# Side-chain changes in a nanobody against a STAS domain

The target was a STAS domain-containing protein from Acidobacteriota: MLTIGKRFEEAGAVTLSLAGKFSGGCIGELRRAIDAARRKHQQVVIDLGEVTLIDRPCLQFLADQIRRDIKLVNCPEYIQPWICRESSG

The starting binder was a nanobody (VHH): QVKLEESGGGLVQAGGSLRLSCAASGSTSSIDDVGWFRQAPGKEREFVADIEISTGQAYYADSVKGRFTIYRDNYKNTVYLQMNSLKPEDTAVYYCNAWDNGTLEEYWGQGTQVTVSS

Modelled complex:
Amino acid sequence: MLTIGKRFEEAGAVTLSLAGKFSGGCIGELRRAIDAARRKHQQVVIDLGEVTLIDRPCLQFLADQIRRDIKLVNCPEYIQPWICRESSG
Amino acid sequence: QVKLEESGGGLVQAGGSLRLSCAASGSTSSIDDVGWFRQAPGKEREFVADIEISTGQAYYADSVKGRFTIYRDNYKNTVYLQMNSLKPEDTAVYYCNAWDNGTLEEYWGQGTQVTVSS
């Protein structure tokens, strides 16, 4: 199960903290949270520090968001090579 | 479920003021921010202002900074937008928006018309 926490930061940024299993069924929830923040002209930061599992569809989704100027922080070591390959496509 | 009802719109001369209200009802305990958007005819809906419920921290679009103030009533599920120094370009339908971070759902009101004449 994926939990999405939201935290307002200074300078118009918002952090979406993901915890648990980020699988393809959870993309819609994260997309809605991202879209709501972007409509408010907020810089979105996605914190992956508590993610325990992430599948390929979710990796591709994150790569797409990086191209849309969304920052990722605290990426687990096991996804870093994958995220670089997906985001360069 | 959450229902949002806007009020306070109307016709005002340039330089005037209006206060919009957004009353929230239903299951509001996990609403974490409430804000305002506006849409003029033939244009995309644009962000105006937002307030974080727990802290009272407010954000504004550059076009309204210094003229508009968003705030909430501590005793009601109501958020206000005080609009001062109104300009004809502020003419739009204003929509209340709420984000429920418990359910990960976004809610919109039906809109209230603001018309600023020169």

Nothing was measured in the lab; all structures and effects on binding were computed. Residues are numbered sequentially along each chain, not by an antibody scheme.

The site spanned a target strand carrying I4, K6 and F8, a helix running through E29, R32, A33, A36, R39 and K40, and the loop residues G12, H41 and Q42. Each step changed the parent sequence, meaning the best design up to that point.

## The binder loops across the strand and helix

Step 1 combined T28I in CDR1 with N101D and T103N in CDR3, and affinity probably sank far below that of the parent sequence. Neither threonine had held a steady contact, and N101 had only grazed target I4, G5 and K6. The variant could not be placed reliably on the target, which these sparse contacts did not explain.

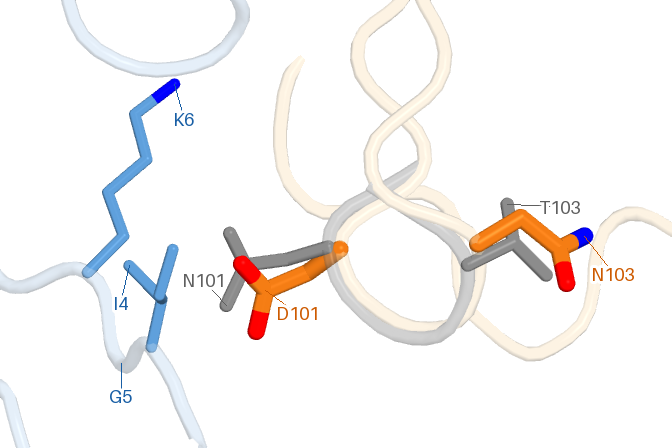
N101D and T103N near target I4, G5 and K6, with old side chains gray, new ones orange and target residues blue. Here and below, any dashes link polar atoms that lie close in one sampled model; some don't hold up in repeat predictions, and the text doesn't count them.

Step 2 made the CDR2 change D50L, giving a binder that was likely much looser. D50 had rested against target K40 and formed a salt bridge with it, whereas the variant had no dependable binding mode. Leucine may have left the lysine's charge beside a wholly nonpolar neighbor.

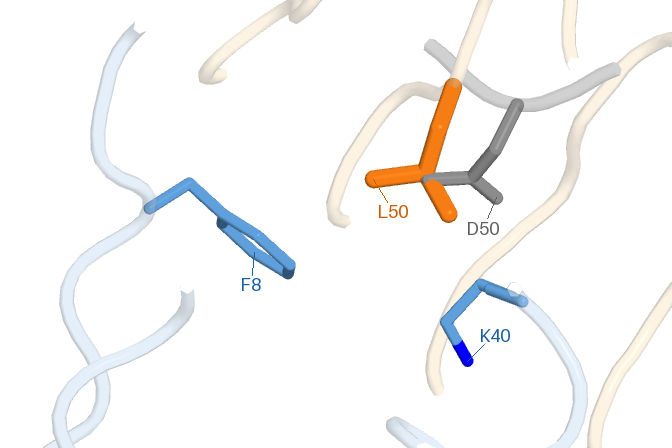
D50L with target F8 and K40.

Step 3, E52I with L104E, was expected to lose a great deal of affinity. E52 in CDR2 had lain against target F8. L104 in CDR3 had touched target I4 and E29, with a backbone hydrogen bond to R32. No convincing complex emerged. Repulsion between the new glutamate and E29 was plausible, though neither change was tested alone.

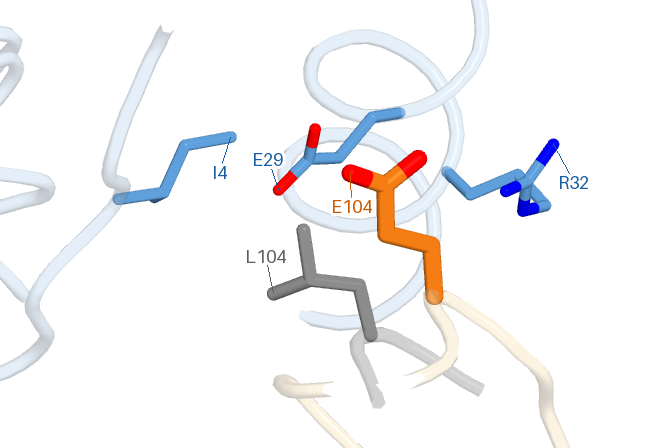
L104E with target I4, E29 and R32.

Bearing D32W and W99I, the step 4 binder was predicted to bind much less strongly. D32 had only brushed target K6 and F8, but W99 had reached from K6 on the strand to R32, A33 and A36 on the helix. The variant's position was uncertain. Isoleucine may have been too small to span that gap, or tryptophan too bulky at 32.

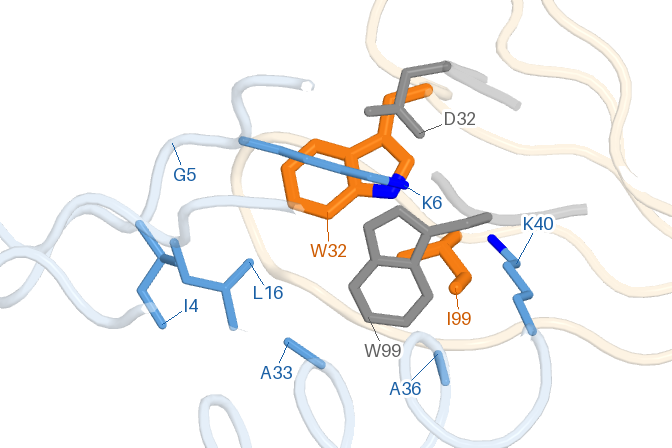
W99I and D32W among target I4, G5, K6, A33, A36 and K40.

Step 5 was L104I, and predicted affinity went up sharply. Isoleucine kept the contact with target E29 and the backbone hydrogen bond to R32, while losing the contact with I4. The contacts did not explain the gain, although a β-branched residue might have steadied the loop. This variant became the parent sequence.

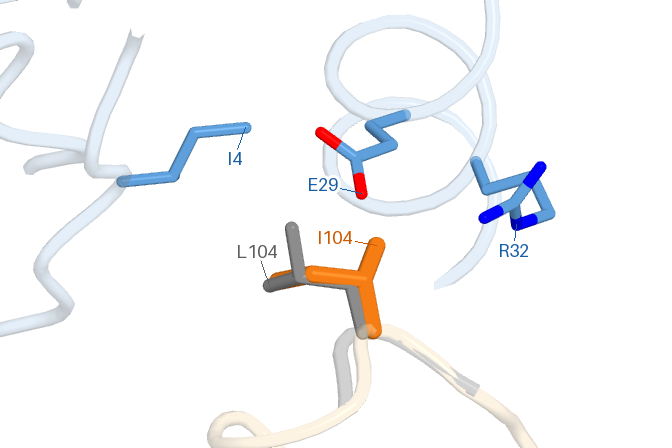
L104I with target I4, E29 and R32.

## Around the target's lysines and arginines

Step 6 introduced D32G, and affinity probably fell far below the parent's. D32 had made only glancing contact with target K6 and F8, yet the variant found no clear position. Glycine may have loosened CDR1, or the lost negative charge may have mattered near K6.

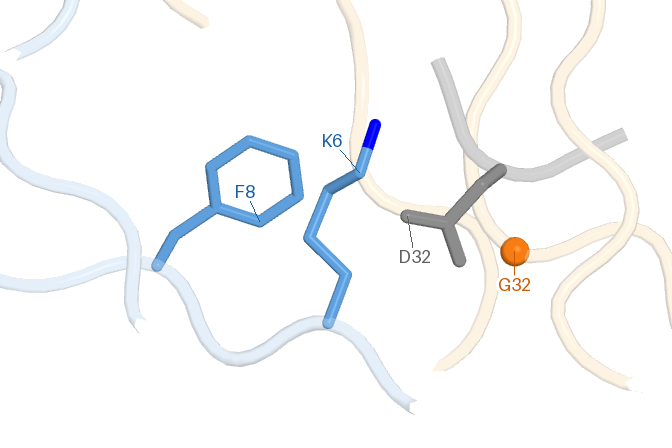
D32G with target K6 and F8.

Step 7 paired T103I with E106Y, and the likely outcome was a far looser binder. T103 had scarcely reached target R32, while E106 had formed a salt bridge with R39. The new complex was too uncertain to interpret, but tyrosine had no charge to offer the arginine.

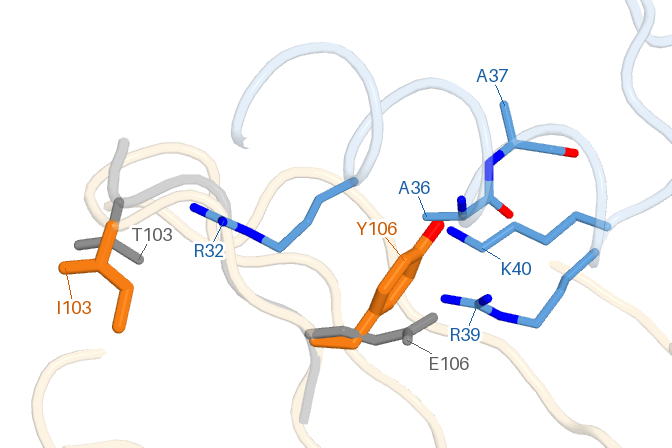
E106Y and T103I laid onto the parent's pose, near target R32, A36, R39 and K40.

The step 8 variant, with D33E, Y59F and I104V, was expected to lose much of its affinity. E33 kept the aspartate's salt bridges to target K6 and K40 and its contact with F8, and V104 kept the isoleucine's contacts. Y59 had touched target K40 and Q42 and hydrogen-bonded to Q42, whereas F59 lay against H41. The missing hydroxyl or the smaller residue at 104 could have contributed.

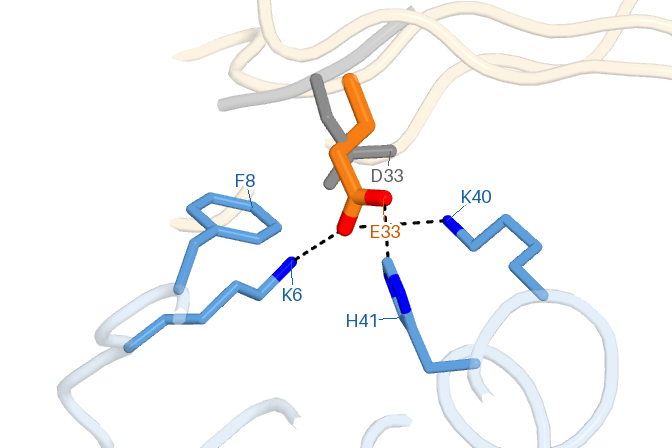
D33E with target K6, F8, K40 and H41.

Bearing D33E, D50T and I104Y, the step 9 binder was predicted to bind more strongly. E33 kept the salt bridge to target K6, touched F8, K40 and H41, and hydrogen-bonded to H41. Positions 33 and 50 both lost their salt bridges to K40, but T50 stayed against it and binder N97 gained a hydrogen bond to it. Y104 retained the contacts with target E29 and R32, and also touched I4 and hydrogen-bonded to its backbone.

Tyrosine's longer reach and the still-polar surroundings of K40 may both have helped. All three changes entered the parent sequence.

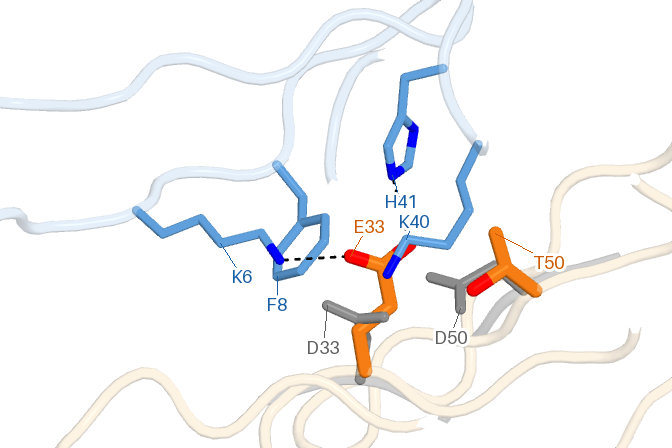
D33E and D50T with target K6, F8, K40 and H41.

## Along the target strand

Step 10 combined E52V, N97R and N101R, and predicted affinity went down steeply. E52 had touched target F8, N97 had hydrogen-bonded to K40, and N101 had bonded to the I4 backbone while lying against K6. No trustworthy arrangement was found, perhaps because both arginines brought positive charge close to target lysines.

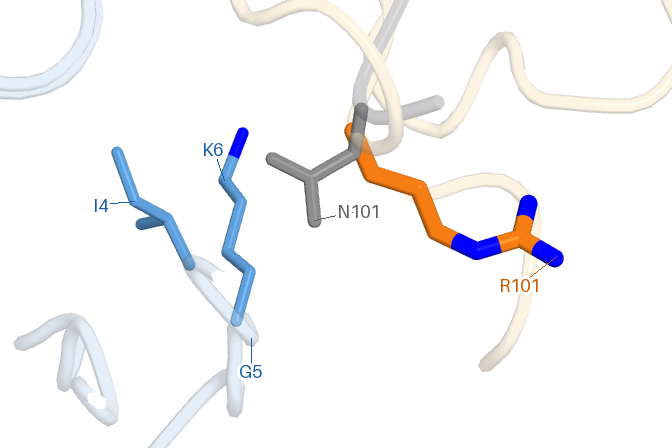
N101R laid onto the parent's pose, beside target I4, G5 and K6.

With Y59D and Y104L in step 11, affinity probably dropped far below the parent's. Both tyrosines had hydrogen-bonded to the target backbone, Y59 at E9 and Y104 at I4, and Y59 had also touched G12 and H41. The variant could not be positioned with confidence. Losing the two rings and their hydroxyls may have released both ends of the strand.

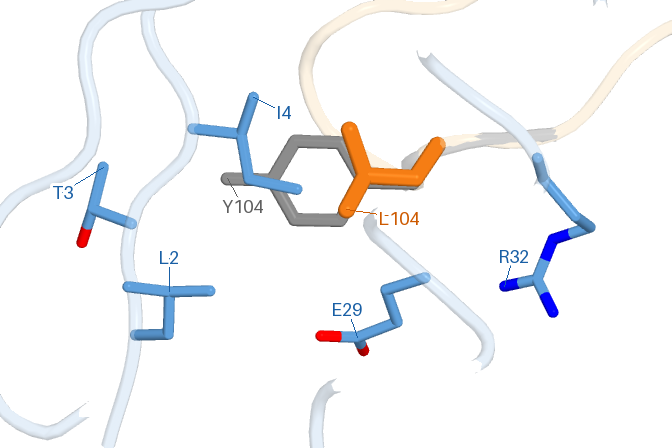
Y104L laid onto the parent's pose, with target L2, T3, I4, E29 and R32.

Step 12 joined E52V and T103I, giving a binder that was likely tighter. V52 lay against target F8 as the glutamate had, and I103, like the threonine, only skimmed R32. Binder E33 moved its hydrogen bond from target H41 to Q42, and binder F47 met H41 as E33 and Y59 left it. A nonpolar valine plausibly suited the phenyl ring better, though its effect was not isolated.

Both changes were carried forward. Each had appeared in an earlier losing combination, which cast suspicion on their companions in steps 7 and 10.

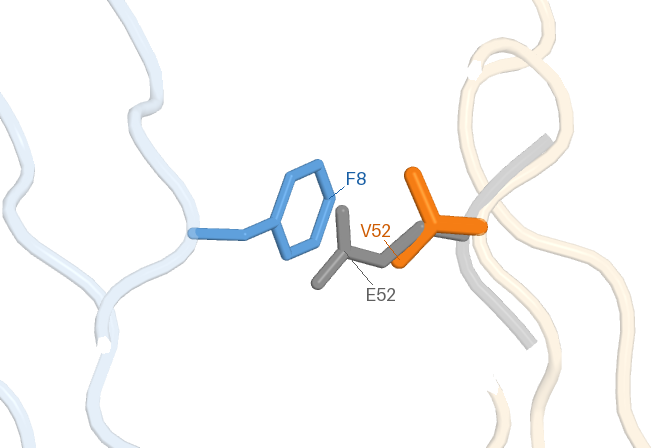
E52V with target F8.

Step 13, D32I with N101Y, was expected to cost a large amount of affinity. In this parent, D32 had touched target K6 and F8 and formed a salt bridge with K6, while N101 had touched K6 and bonded to the I4 backbone. The variant had no well-defined placement. Larger, less polar side chains may have fitted poorly around the lysine.

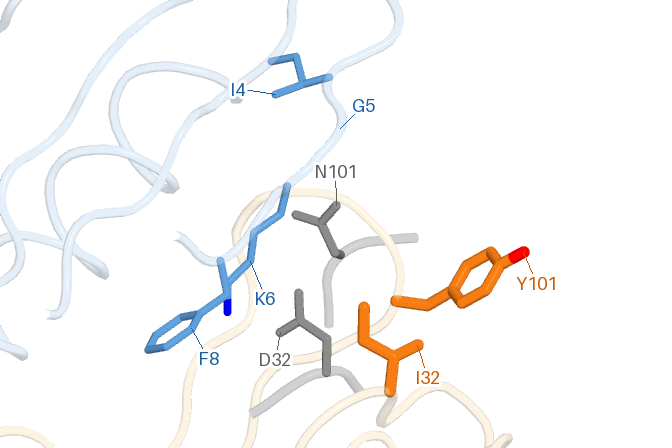
N101Y and D32I with target I4, G5, K6 and F8.

## The helix face and the surface around F8

Bearing E106A alone, the step 14 binder was predicted to bind far less strongly. Alanine could not replace the salt bridge to target R39, and no reliable complex resulted. Together with step 7, this suggested that the charge pair was an important anchor.

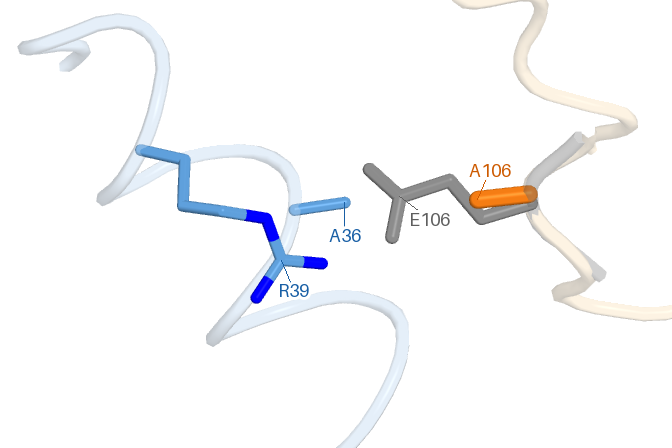
E106A laid onto the parent's pose, beside target A36 and R39.

Step 15 made E33Q and W99E, and predicted affinity went down by a wide margin. Q33 still touched target F8 and K40 and bonded to Q42, while the salt bridges to K6 and K40 passed to E99. Binder N97 gained a hydrogen bond to K40. However, the tryptophan's broad packing disappeared, as did the bond from N101 to target I4 and the links from the Y104 backbone and E105 to target R32. The relocated charge apparently could not make up for a less well seated CDR3.

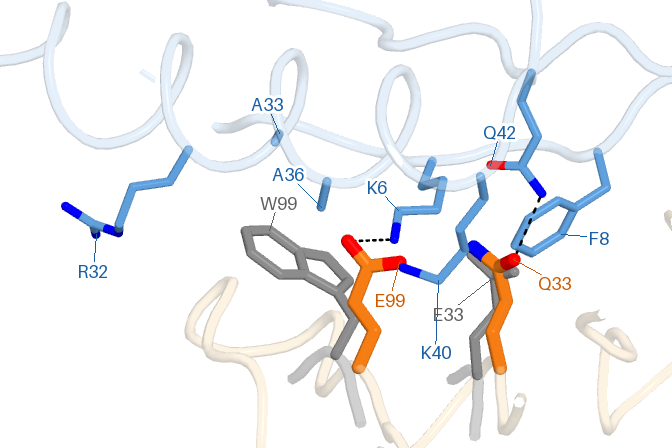
E33Q and W99E with target K6, F8, R32, A33, A36, K40 and Q42.

Step 16 combined D32Y and Y59V, and affinity probably sank far below the parent's. Y32 still touched target K6 and bonded to the F8 backbone, but the salt bridge was gone. V59 kept the contact with target G12 and, along with binder Q57, reached F8. Binder E33 left F8 and switched its hydrogen bond from Q42 to H41, which binder F47 no longer touched. The new contacts seemingly did not repay those lost.

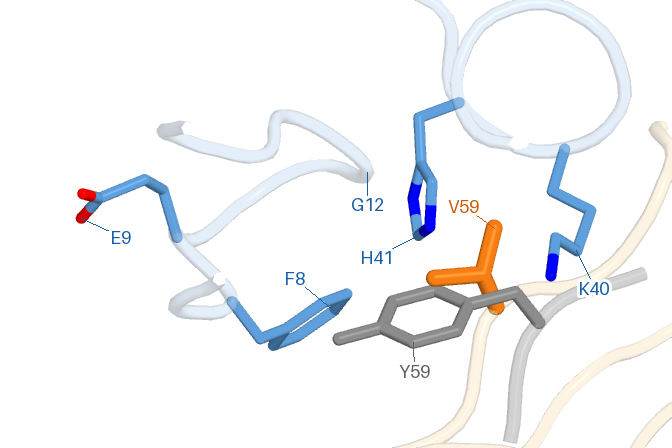
Y59V with target F8, E9, G12, K40 and H41.

## The whole interface

The best design came from step 12 and was predicted to bind far better than the start. It carried D33E, D50T, E52V, T103I and L104Y: QVKLEESGGGLVQAGGSLRLSCAASGSTSSIDEVGWFRQAPGKEREFVATIVISTGQAYYADSVKGRFTIYRDNYKNTVYLQMNSLKPEDTAVYYCNAWDNGIYEEYWGQGTQVTVSS

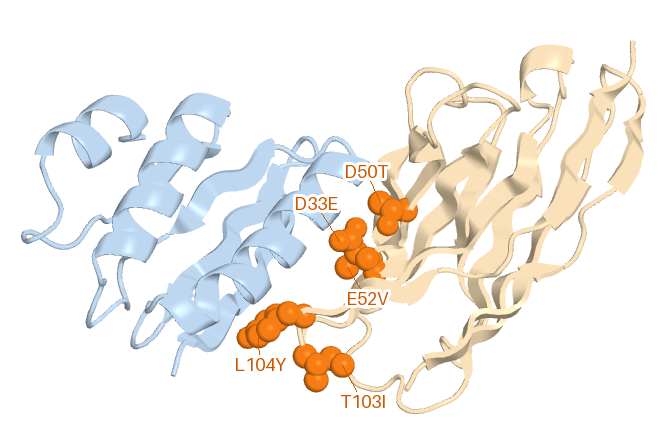
The final complex, with the target pale blue, the binder pale orange and side chains that differ from the start as orange spheres.

The predictions favored acidic binder residues facing the target's basic ones: D32 at K6, E33 at K6 and K40, E105 at R32 and E106 at R39. Single changes supported this most directly at 32 and 106. Framework residues F37 and F47 added aromatic packing around target R39, K40 and H41.

They also favored a large aromatic at binder position 99 between strand and helix, asparagine at 101 for the target I4 backbone, and tyrosine at 59 near G12, although these were only changed in combinations. At 104, isoleucine outperformed leucine, and the best design used a tyrosine that reached both strand and helix. That design also placed a small polar residue at 50 beside target K40 and a small hydrophobic one at 52 against F8.

The choices to avoid, by these predictions, were removing the acid at 32 or 106 and putting leucine at 50. Combined changes argued, less directly, against arginines beside the target's lysines, an acid at 104 near E29, and smaller replacements for W99.